Client: The target is a phospholipid/glycerol acyltransferase domain-containing protein from Chloroflexota.

Target sequence: MRPEDKENLALLRDHLRRHSAVVYFNHLFLGDGPLVITLLLDILGDSIRAISAVESRKHYDFSRDPVNASILRLAHPLGIRLFPVVQHYDRDAYSYAERMRGLRNLVKGAREILGQPGGIVVIAPEGTRSPDGALQKAQSGIAHLDRYGNSVCFFPVALIPKDNFKRGVSFGSIFELKTGRPFLAREILPEIPEGLSLADGMMLRLARLLPEGMRGFYAPYLNDR

Starting minibinder sequence: MDDKENFEFFSKLLSEFKEELIKAFEKMKKNGASEEEMEKYLDSITEKFAKFLLKKLKEMRQR

Backbone model:
Amino acid sequence: MRPEDKENLALLRDHLRRHSAVVYFNHLFLGDGPLVITLLLDILGDSIRAISAVESRKHYDFSRDPVNASILRLAHPLGIRLFPVVQHYDRDAYSYAERMRGLRNLVKGAREILGQPGGIVVIAPEGTRSPDGALQKAQSGIAHLDRYGNSVCFFPVALIPKDNFKRGVSFGSIFELKTGRPFLAREILPEIPEGLSLADGMMLRLARLLPEGMRGFYAPYLNDR
Amino acid sequence: MDDKENFEFFSKLLSEFKEELIKAFEKMKKNGASEEEMEKYLDSITEKFAKFLLKKLKEMRQR
């Protein structure tokens, strides 16, 4: 990790003493969420009061995804609270009642986590794995998390494969990790290009950490000067 | 260990864990195990790995 990554983590650690954070990352493979969370537990340790992750509901069903259902079960012994959410592409596999219960549990749980010092919510704002390793347009959900705590900061984490990315081939890959400076949502409002949302503004901070070829949807908005 | 070495270490551990789960699932499926038997076995692998991972996280924080 770069010297500035140590500075960014120190700022995040300091922020967590009195406030909470949303950690977000680019989604490359099904194991990247657990990897990010394990790293947070290692680096931030005692600064974490409560940690949670937003995950796609289908990965909890052993019959649909047995390997990933087993991986997600690491959460319980590690003390990680999971928020299963039914994605739009998968809505027909679950009843309306199940979908709404997932959303209500997410809102209630996120308020509990982010409403306390040292609370962390981890999310991949793309909602799906990137098919080519390039950043996709964010779903709006990350921006809604801002209202669930006092002075919630947003902390981008970039996962950069050392070799060329290929979808579905992530075992044994070596990743470089880069972080951005923690920021408050209000601090980036003036910087958001016309036509983009707050969630997109947050993704631009993540995109700046990525090599040009991984910036995807956000590449046109980042001038190399 | 610095943060780069820790990141690579945990990435390798999680990769090996996922590979172990895939191999176990494929072996049990080939042997005609029921979904319930496969789930129980994969859960046992996950539980053992969780204990190991927690031990490693604790050891690194005490350095």

Consultant: All structures and outcomes here are computed predictions, untested by experiment.

Client: What happens with L21W, L42I and L57S in the binder?

Consultant: Predicted binding is far weaker. The original leucines touch separate target patches: Leu21 meets Val67 and Ser70, Leu42 meets Phe62, and Leu57 meets Leu41 and Asp42. Tryptophan may crowd its site and serine may lose hydrophobic packing, but the variant has no reliable placement to confirm either. The starting design remains the baseline.

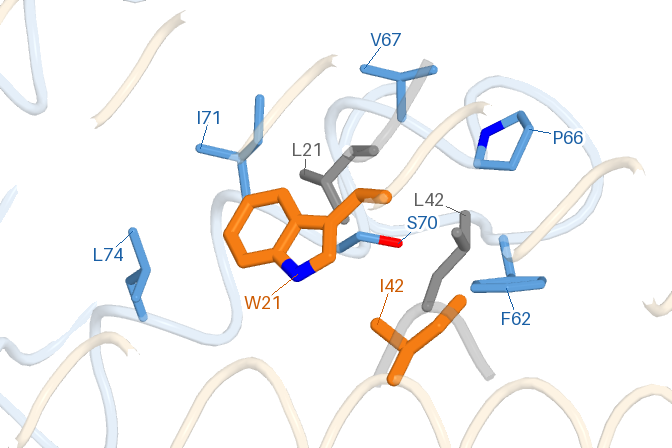
L21W and L42I are shown near target Phe62, Val67 and Ser70, with old side chains gray, new ones orange and target residues blue. The close-ups each come from a single predicted structure, whose polar contacts are dashed; a bond that most other predictions lack is treated as absent in the text.

Client: How about E19W, M60Y and R61Q?

Consultant: This scores far below the baseline. Binder Glu19 has no lasting contact and Met60 only grazes target Asp42, whereas Arg61 forms a salt bridge with target Asp46. Glutamine cannot keep that charge pairing, but the new complex is too uncertain to assign blame.

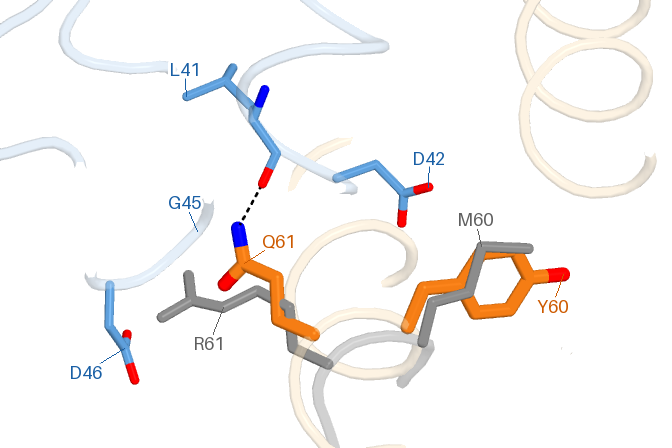
R61Q and M60Y appear beside target Asp42, Gly45 and Asp46.

Client: And F17M, L53Q and R61K?

Consultant: The combination is computed to be highly unfavorable, with no dependable binding position. In the baseline, Phe17 rests on target Ile71 and Leu74, and Leu53 on target Thr38 and Leu78. Losing a ring and adding a polar amide plausibly suits this mostly nonpolar surface poorly, even though Lys61 preserves the binder's charge.

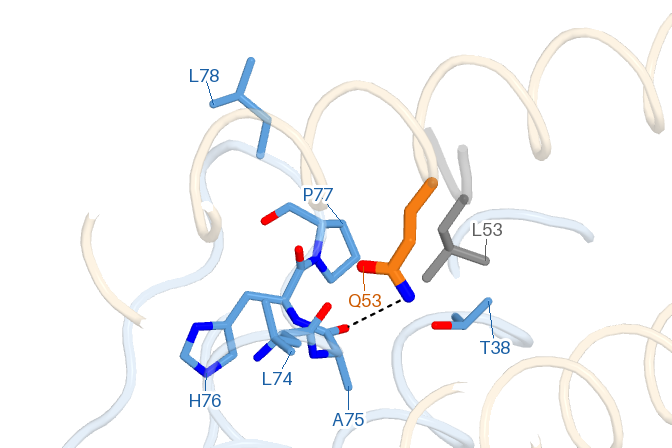
L53Q is drawn with target Thr38, Leu74 and Leu78.

Client: What do F10Y, K18H and E35L do?

Consultant: Predicted binding is stronger, and this becomes the baseline. On the binder's first helix, Tyr10 keeps the packing against target Thr38 and Asp42 and adds a hydrogen bond to Asp42. His18, like the lysine, touches target Ile71 and Phe171. On the second helix, Leu35 still meets target Phe62 and Ser63, and may suit the aromatic ring better than glutamate. Any of the three could contribute.

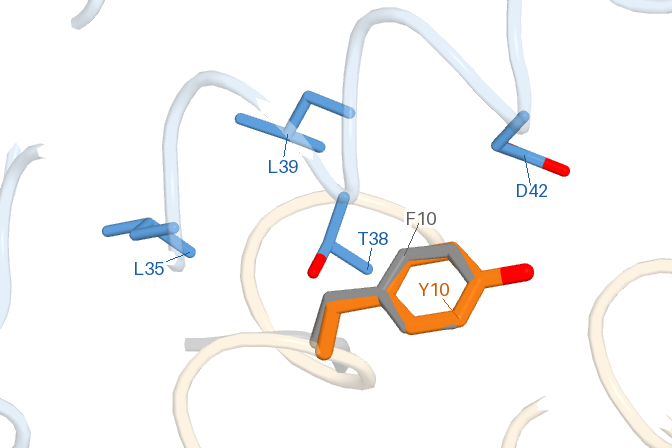
F10Y is shown among target Leu35, Thr38, Leu39 and Asp42.

Client: What about S15T, D43L and R61Y?

Consultant: The variant scores about level, so the baseline stays. Thr15 adds a hydrogen bond to the backbone of target Gly172. Leu43 trades a salt bridge with target Arg73 for packing against that residue and Phe62, while Tyr61 keeps target Gly45 but loses the bridge to Asp46. Gains and losses may cancel.

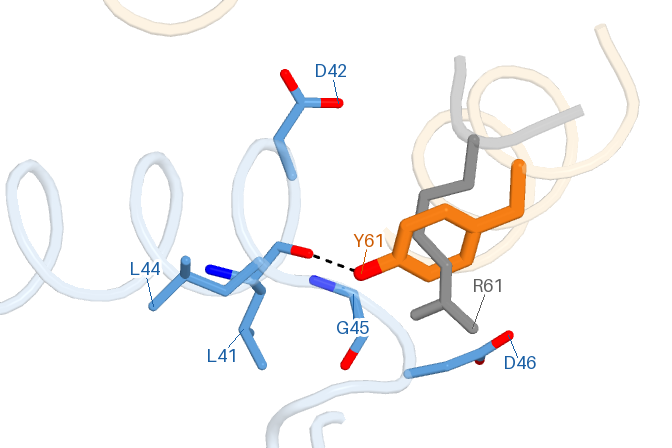
R61Y appears near target Asp42, Gly45 and Asp46.

Client: How do S11Q, E39K and L57T fare?

Consultant: They score far below the baseline, and the binder cannot be placed reliably. Its Ser11 sits against target Leu35 and bonds to the Phe171 backbone, where glutamine may not fit. Binder Glu39 pairs with target Arg73, which lysine would be expected to repel. Threonine at 57 also offers target Leu41 less nonpolar surface.

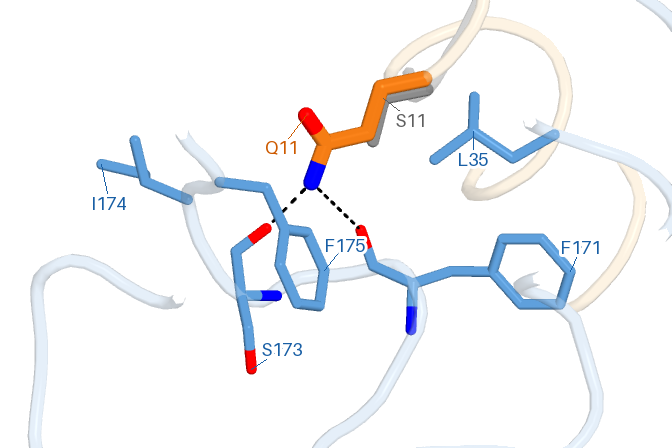
S11Q is drawn with target Leu35, Phe171 and Ser173.

Client: And F7L, L35F and R61Y?

Consultant: Predicted binding is much weaker, with no trustworthy arrangement. Binder Phe7 occupies a hydrophobic patch of target Leu35, Leu39, Phe175 and Leu177, which leucine may underfill. R61Y is tolerated in the earlier combination, so suspicion falls more on F7L or on the added bulk of L35F beside target Phe62.

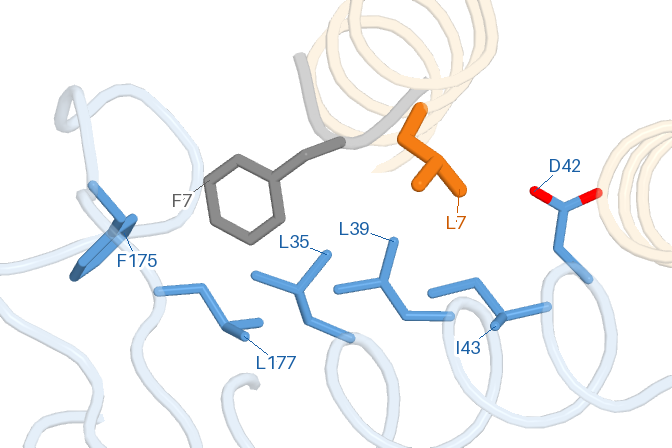
F7L is overlaid on the baseline pose, near target Leu35, Leu39, Phe175 and Leu177.

Client: What comes of F17I, F25Q and R61H?

Consultant: They are computed to be strongly unfavorable. Ile17 loses the ring's contacts with target Ile71 and Leu74, and binder Thr46 loses its hydrogen bond to target Ser70. Gln25 touches target Val67 as well as Pro66, and His61 exchanges the salt bridge for backbone bonds to target Leu41 and Asp42. Shorter reach at 17 is a plausible cause, though not isolated.

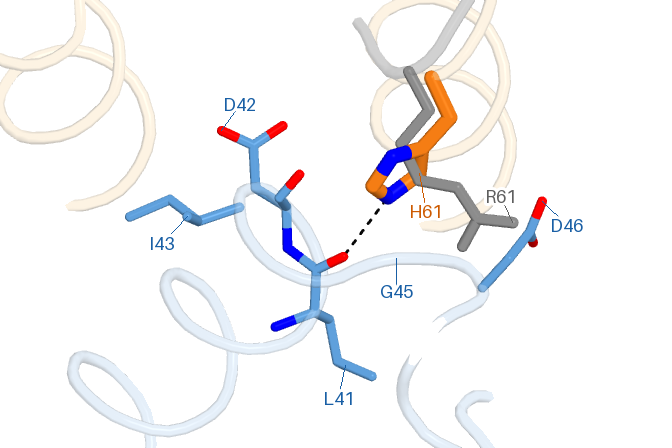
R61H is shown beside target Leu41, Asp42, Gly45 and Asp46.

Client: What about K4D with T46V?

Consultant: Predicted binding is essentially unchanged, and neither is kept. Asp4 bonds to the backbone of target Met1, where lysine has no stable contact. Val46 gives up threonine's hydrogen bond to target Ser70 but packs against Ser70, Arg73 and Leu74, so a similar shape may suffice.

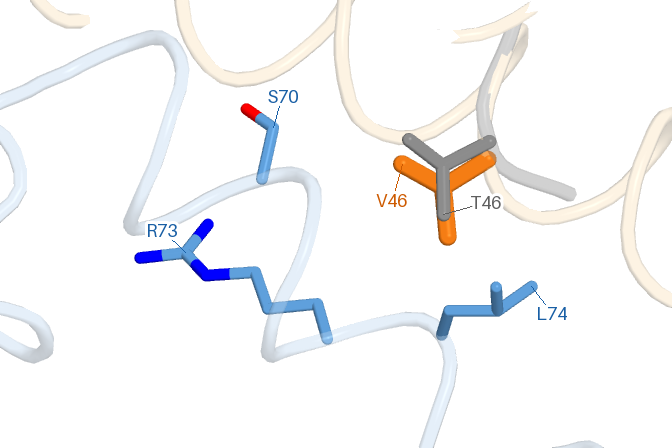
T46V appears with target Ser70, Arg73 and Leu74.

Client: And K4D with N6H and E8N?

Consultant: This scores above the baseline and replaces it. Asp4 touches and bonds to target Met1, His6 keeps asparagine's hydrogen bond to target Asp42, and Asn8 brushes target Ile174 and Phe175, where glutamate makes no consistent contact. Binder Ser11 also shifts its bond from target Phe171 to Gly172. Since K4D brings no gain alongside T46V, the other two substitutions may matter more.

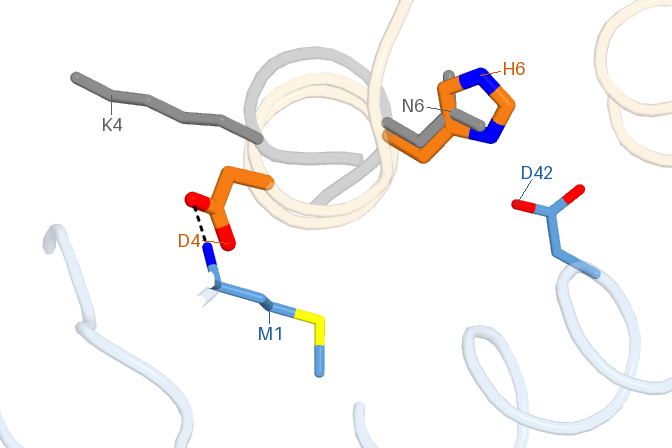
K4D and N6H are drawn near target Met1 and Asp42.

Client: How about F49Y, A50V and R61F?

Consultant: Predicted binding is far weaker, and the complex becomes uncertain. In the baseline, Phe49 lies against target Leu74 and Ala50 against target Pro77, so a hydroxyl or extra branching may fit poorly. Phenylalanine at 61 also lacks arginine's side-chain donors for bonding to the backbone of target Leu41.

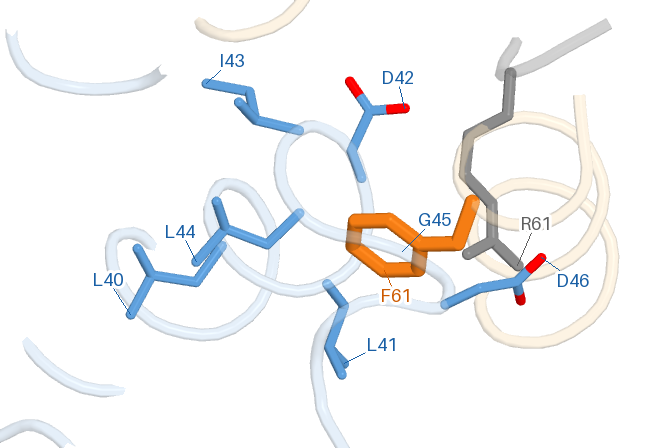
R61F is superimposed on the baseline pose, beside target Leu41, Asp42 and Gly45.

Client: What do F7R and S11P do?

Consultant: The pair scores far below the baseline. Arg7 only skims target Met1 and Leu39, abandoning most of phenylalanine's hydrophobic patch. Pro11 still touches target Leu35 but loses the bond to Gly172. A charge at an oily site and a proline within a helix are both likely liabilities.

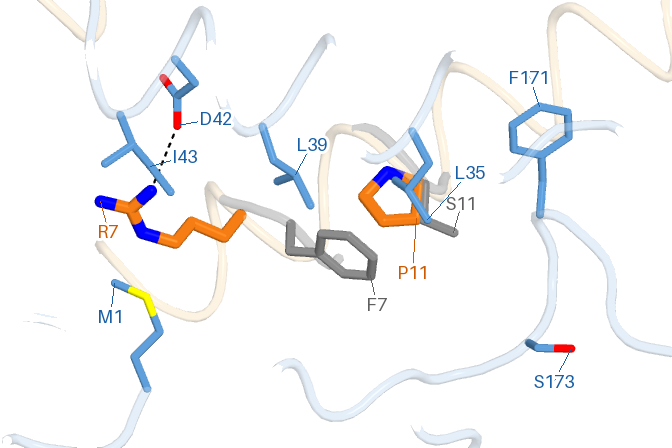
F7R and S11P are shown with target Met1, Leu35, Leu39 and Phe171.

Client: And D3W with E47V?

Consultant: The computed effect is about neutral, so the baseline holds. Binder Asp3 touches target Met1 and Ile43, and tryptophan adds Leu9, Leu39, Leu177 and Thr179. However, binder Asp4 loses its hold on target Met1, possibly offsetting that broader packing. Position 47 makes no lasting contact either way.

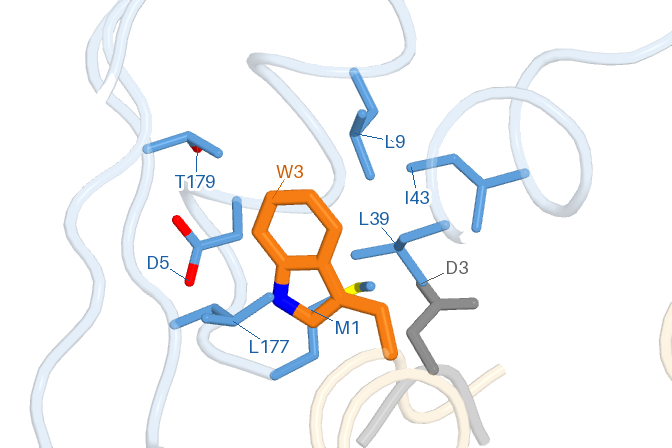
D3W appears among target Met1, Leu9, Leu39, Ile43 and Leu177.

Client: What happens with Y10N, F17V and E47K?

Consultant: They are computed to be very unfavorable. Asn10 hydrogen-bonds to target Thr38 and Asp42 but lacks the ring's packing, and Val17 no longer reaches target Ile71 and Leu74. Lys47, like glutamate, has no regular partner. Polar bonds apparently cannot make up for the two lost rings.

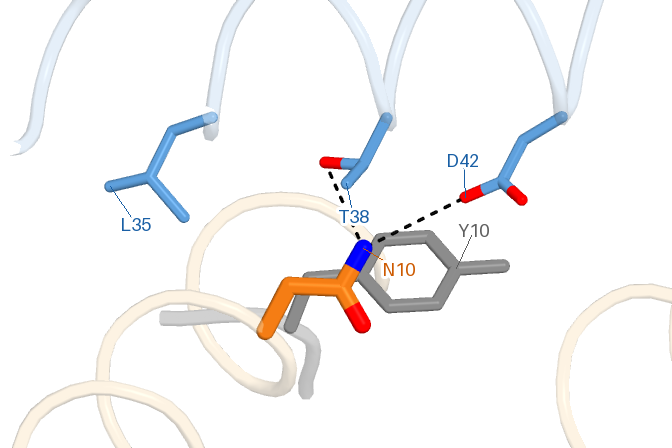
Y10N is drawn beside target Leu35, Thr38 and Asp42.

Client: How do D3I and L57I fare?

Consultant: Predicted binding is stronger, and both join the baseline. Ile3 keeps target Met1 and exchanges Ile43 for Leu177, removing a charge from nonpolar surroundings. Ile57 retains target Leu41 and Asp42 and adds Thr38. Binder Tyr10 also gains target Leu39. Better hydrophobic fit is a reasonable reading, though the substitutions' shares are unknown.

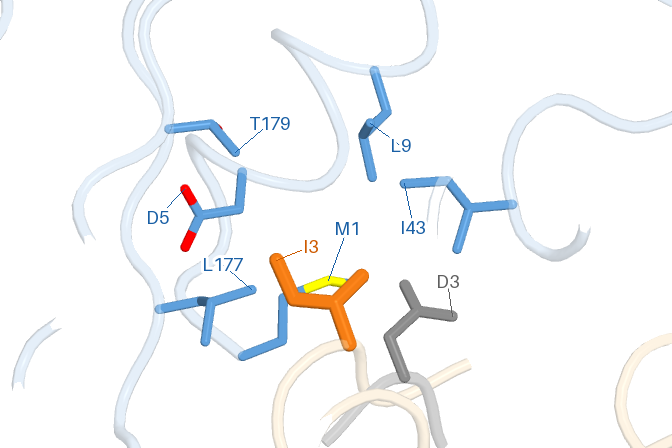
D3I is shown near target Met1, Ile43 and Leu177.

Client: What about S15A with T46V?

Consultant: It scores on a par with the baseline, which stays. Ala15 touches target Phe171 as serine does, and Val46 again replaces the bond to target Ser70 with packing. Neither hydroxyl seems essential.

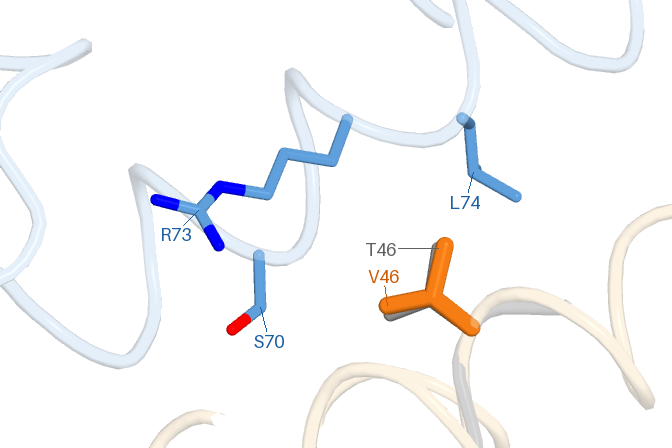
T46V is drawn against target Ser70, Arg73 and Leu74.

Client: And D4Q with L14F?

Consultant: Predicted binding hardly moves, and neither is adopted. Gln4 keeps the bond that Asp4 now makes to the backbone of target Leu177. Phe14 adds target Pro34, Thr38 and Leu74 to leucine's partners, Leu35 and Phe171. Meanwhile binder His18 loses target Ile71 and binder Phe25 loses target Val67, so the larger ring may merely redistribute packing.

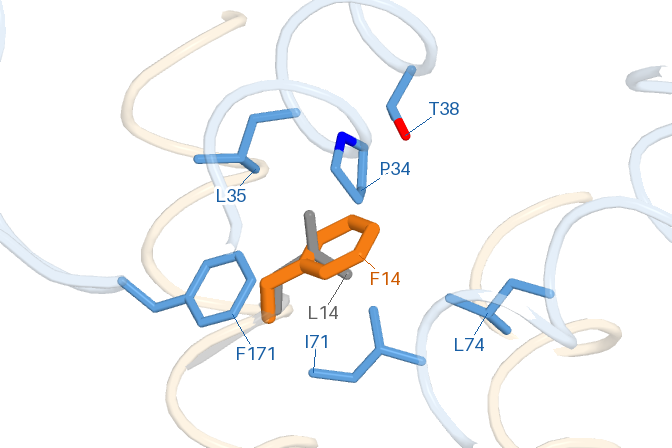
L14F appears among target Pro34, Leu35, Thr38, Leu74 and Phe171.

Client: Which design comes out best overall?

Consultant: The one carrying D3I, K4D, N6H, E8N, F10Y, K18H, E35L and L57I. It scores far above the start, and its interface is predicted with confidence.

Final sequence: MDIDEHFNFYSKLLSEFHEELIKAFEKMKKNGASLEEMEKYLDSITEKFAKFLLKKIKEMRQR

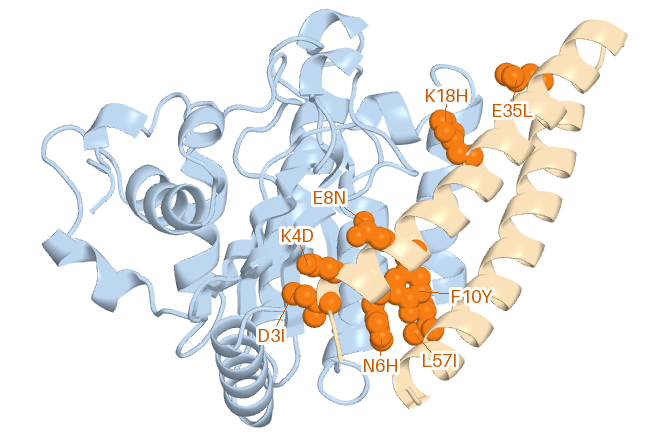
The whole complex is shown with the target pale blue, the binder pale orange and side chains that differ from the start as orange spheres.

Client: What does this target want from a binder?

Consultant: The predictions favor a hydrophobic face spanning two helices. On the first, they favor aromatic rings: Phe7 against target Leu35, Leu39, Phe175 and Leu177, Tyr10 against target Thr38 and Asp42, and Phe17 against target Ile71 and Leu74. Aliphatic side chains extend that face, with Ile3 by target Leu177, binder Leu35 by target Phe62, and Leu53 and Ile57 by target Thr38.

Around it, they favor matched polar groups: His6 and Tyr10 bonding to target Asp42, small Ser11 with Asp4 and Asn8 along the target backbone from Gly172 to Leu177, and acidic Glu39 facing target Arg73. Binder positions 15 and 46 appear to tolerate conservative changes.

The predictions disfavor variants that shrink the aromatic anchors, put charge or polarity into hydrophobic sites, place glutamine or proline at 11, or set lysine opposite target Arg73, although each of those lessons comes from combined substitutions. Extra bulk at 3 or 14 adds contacts without a clear gain in predicted binding.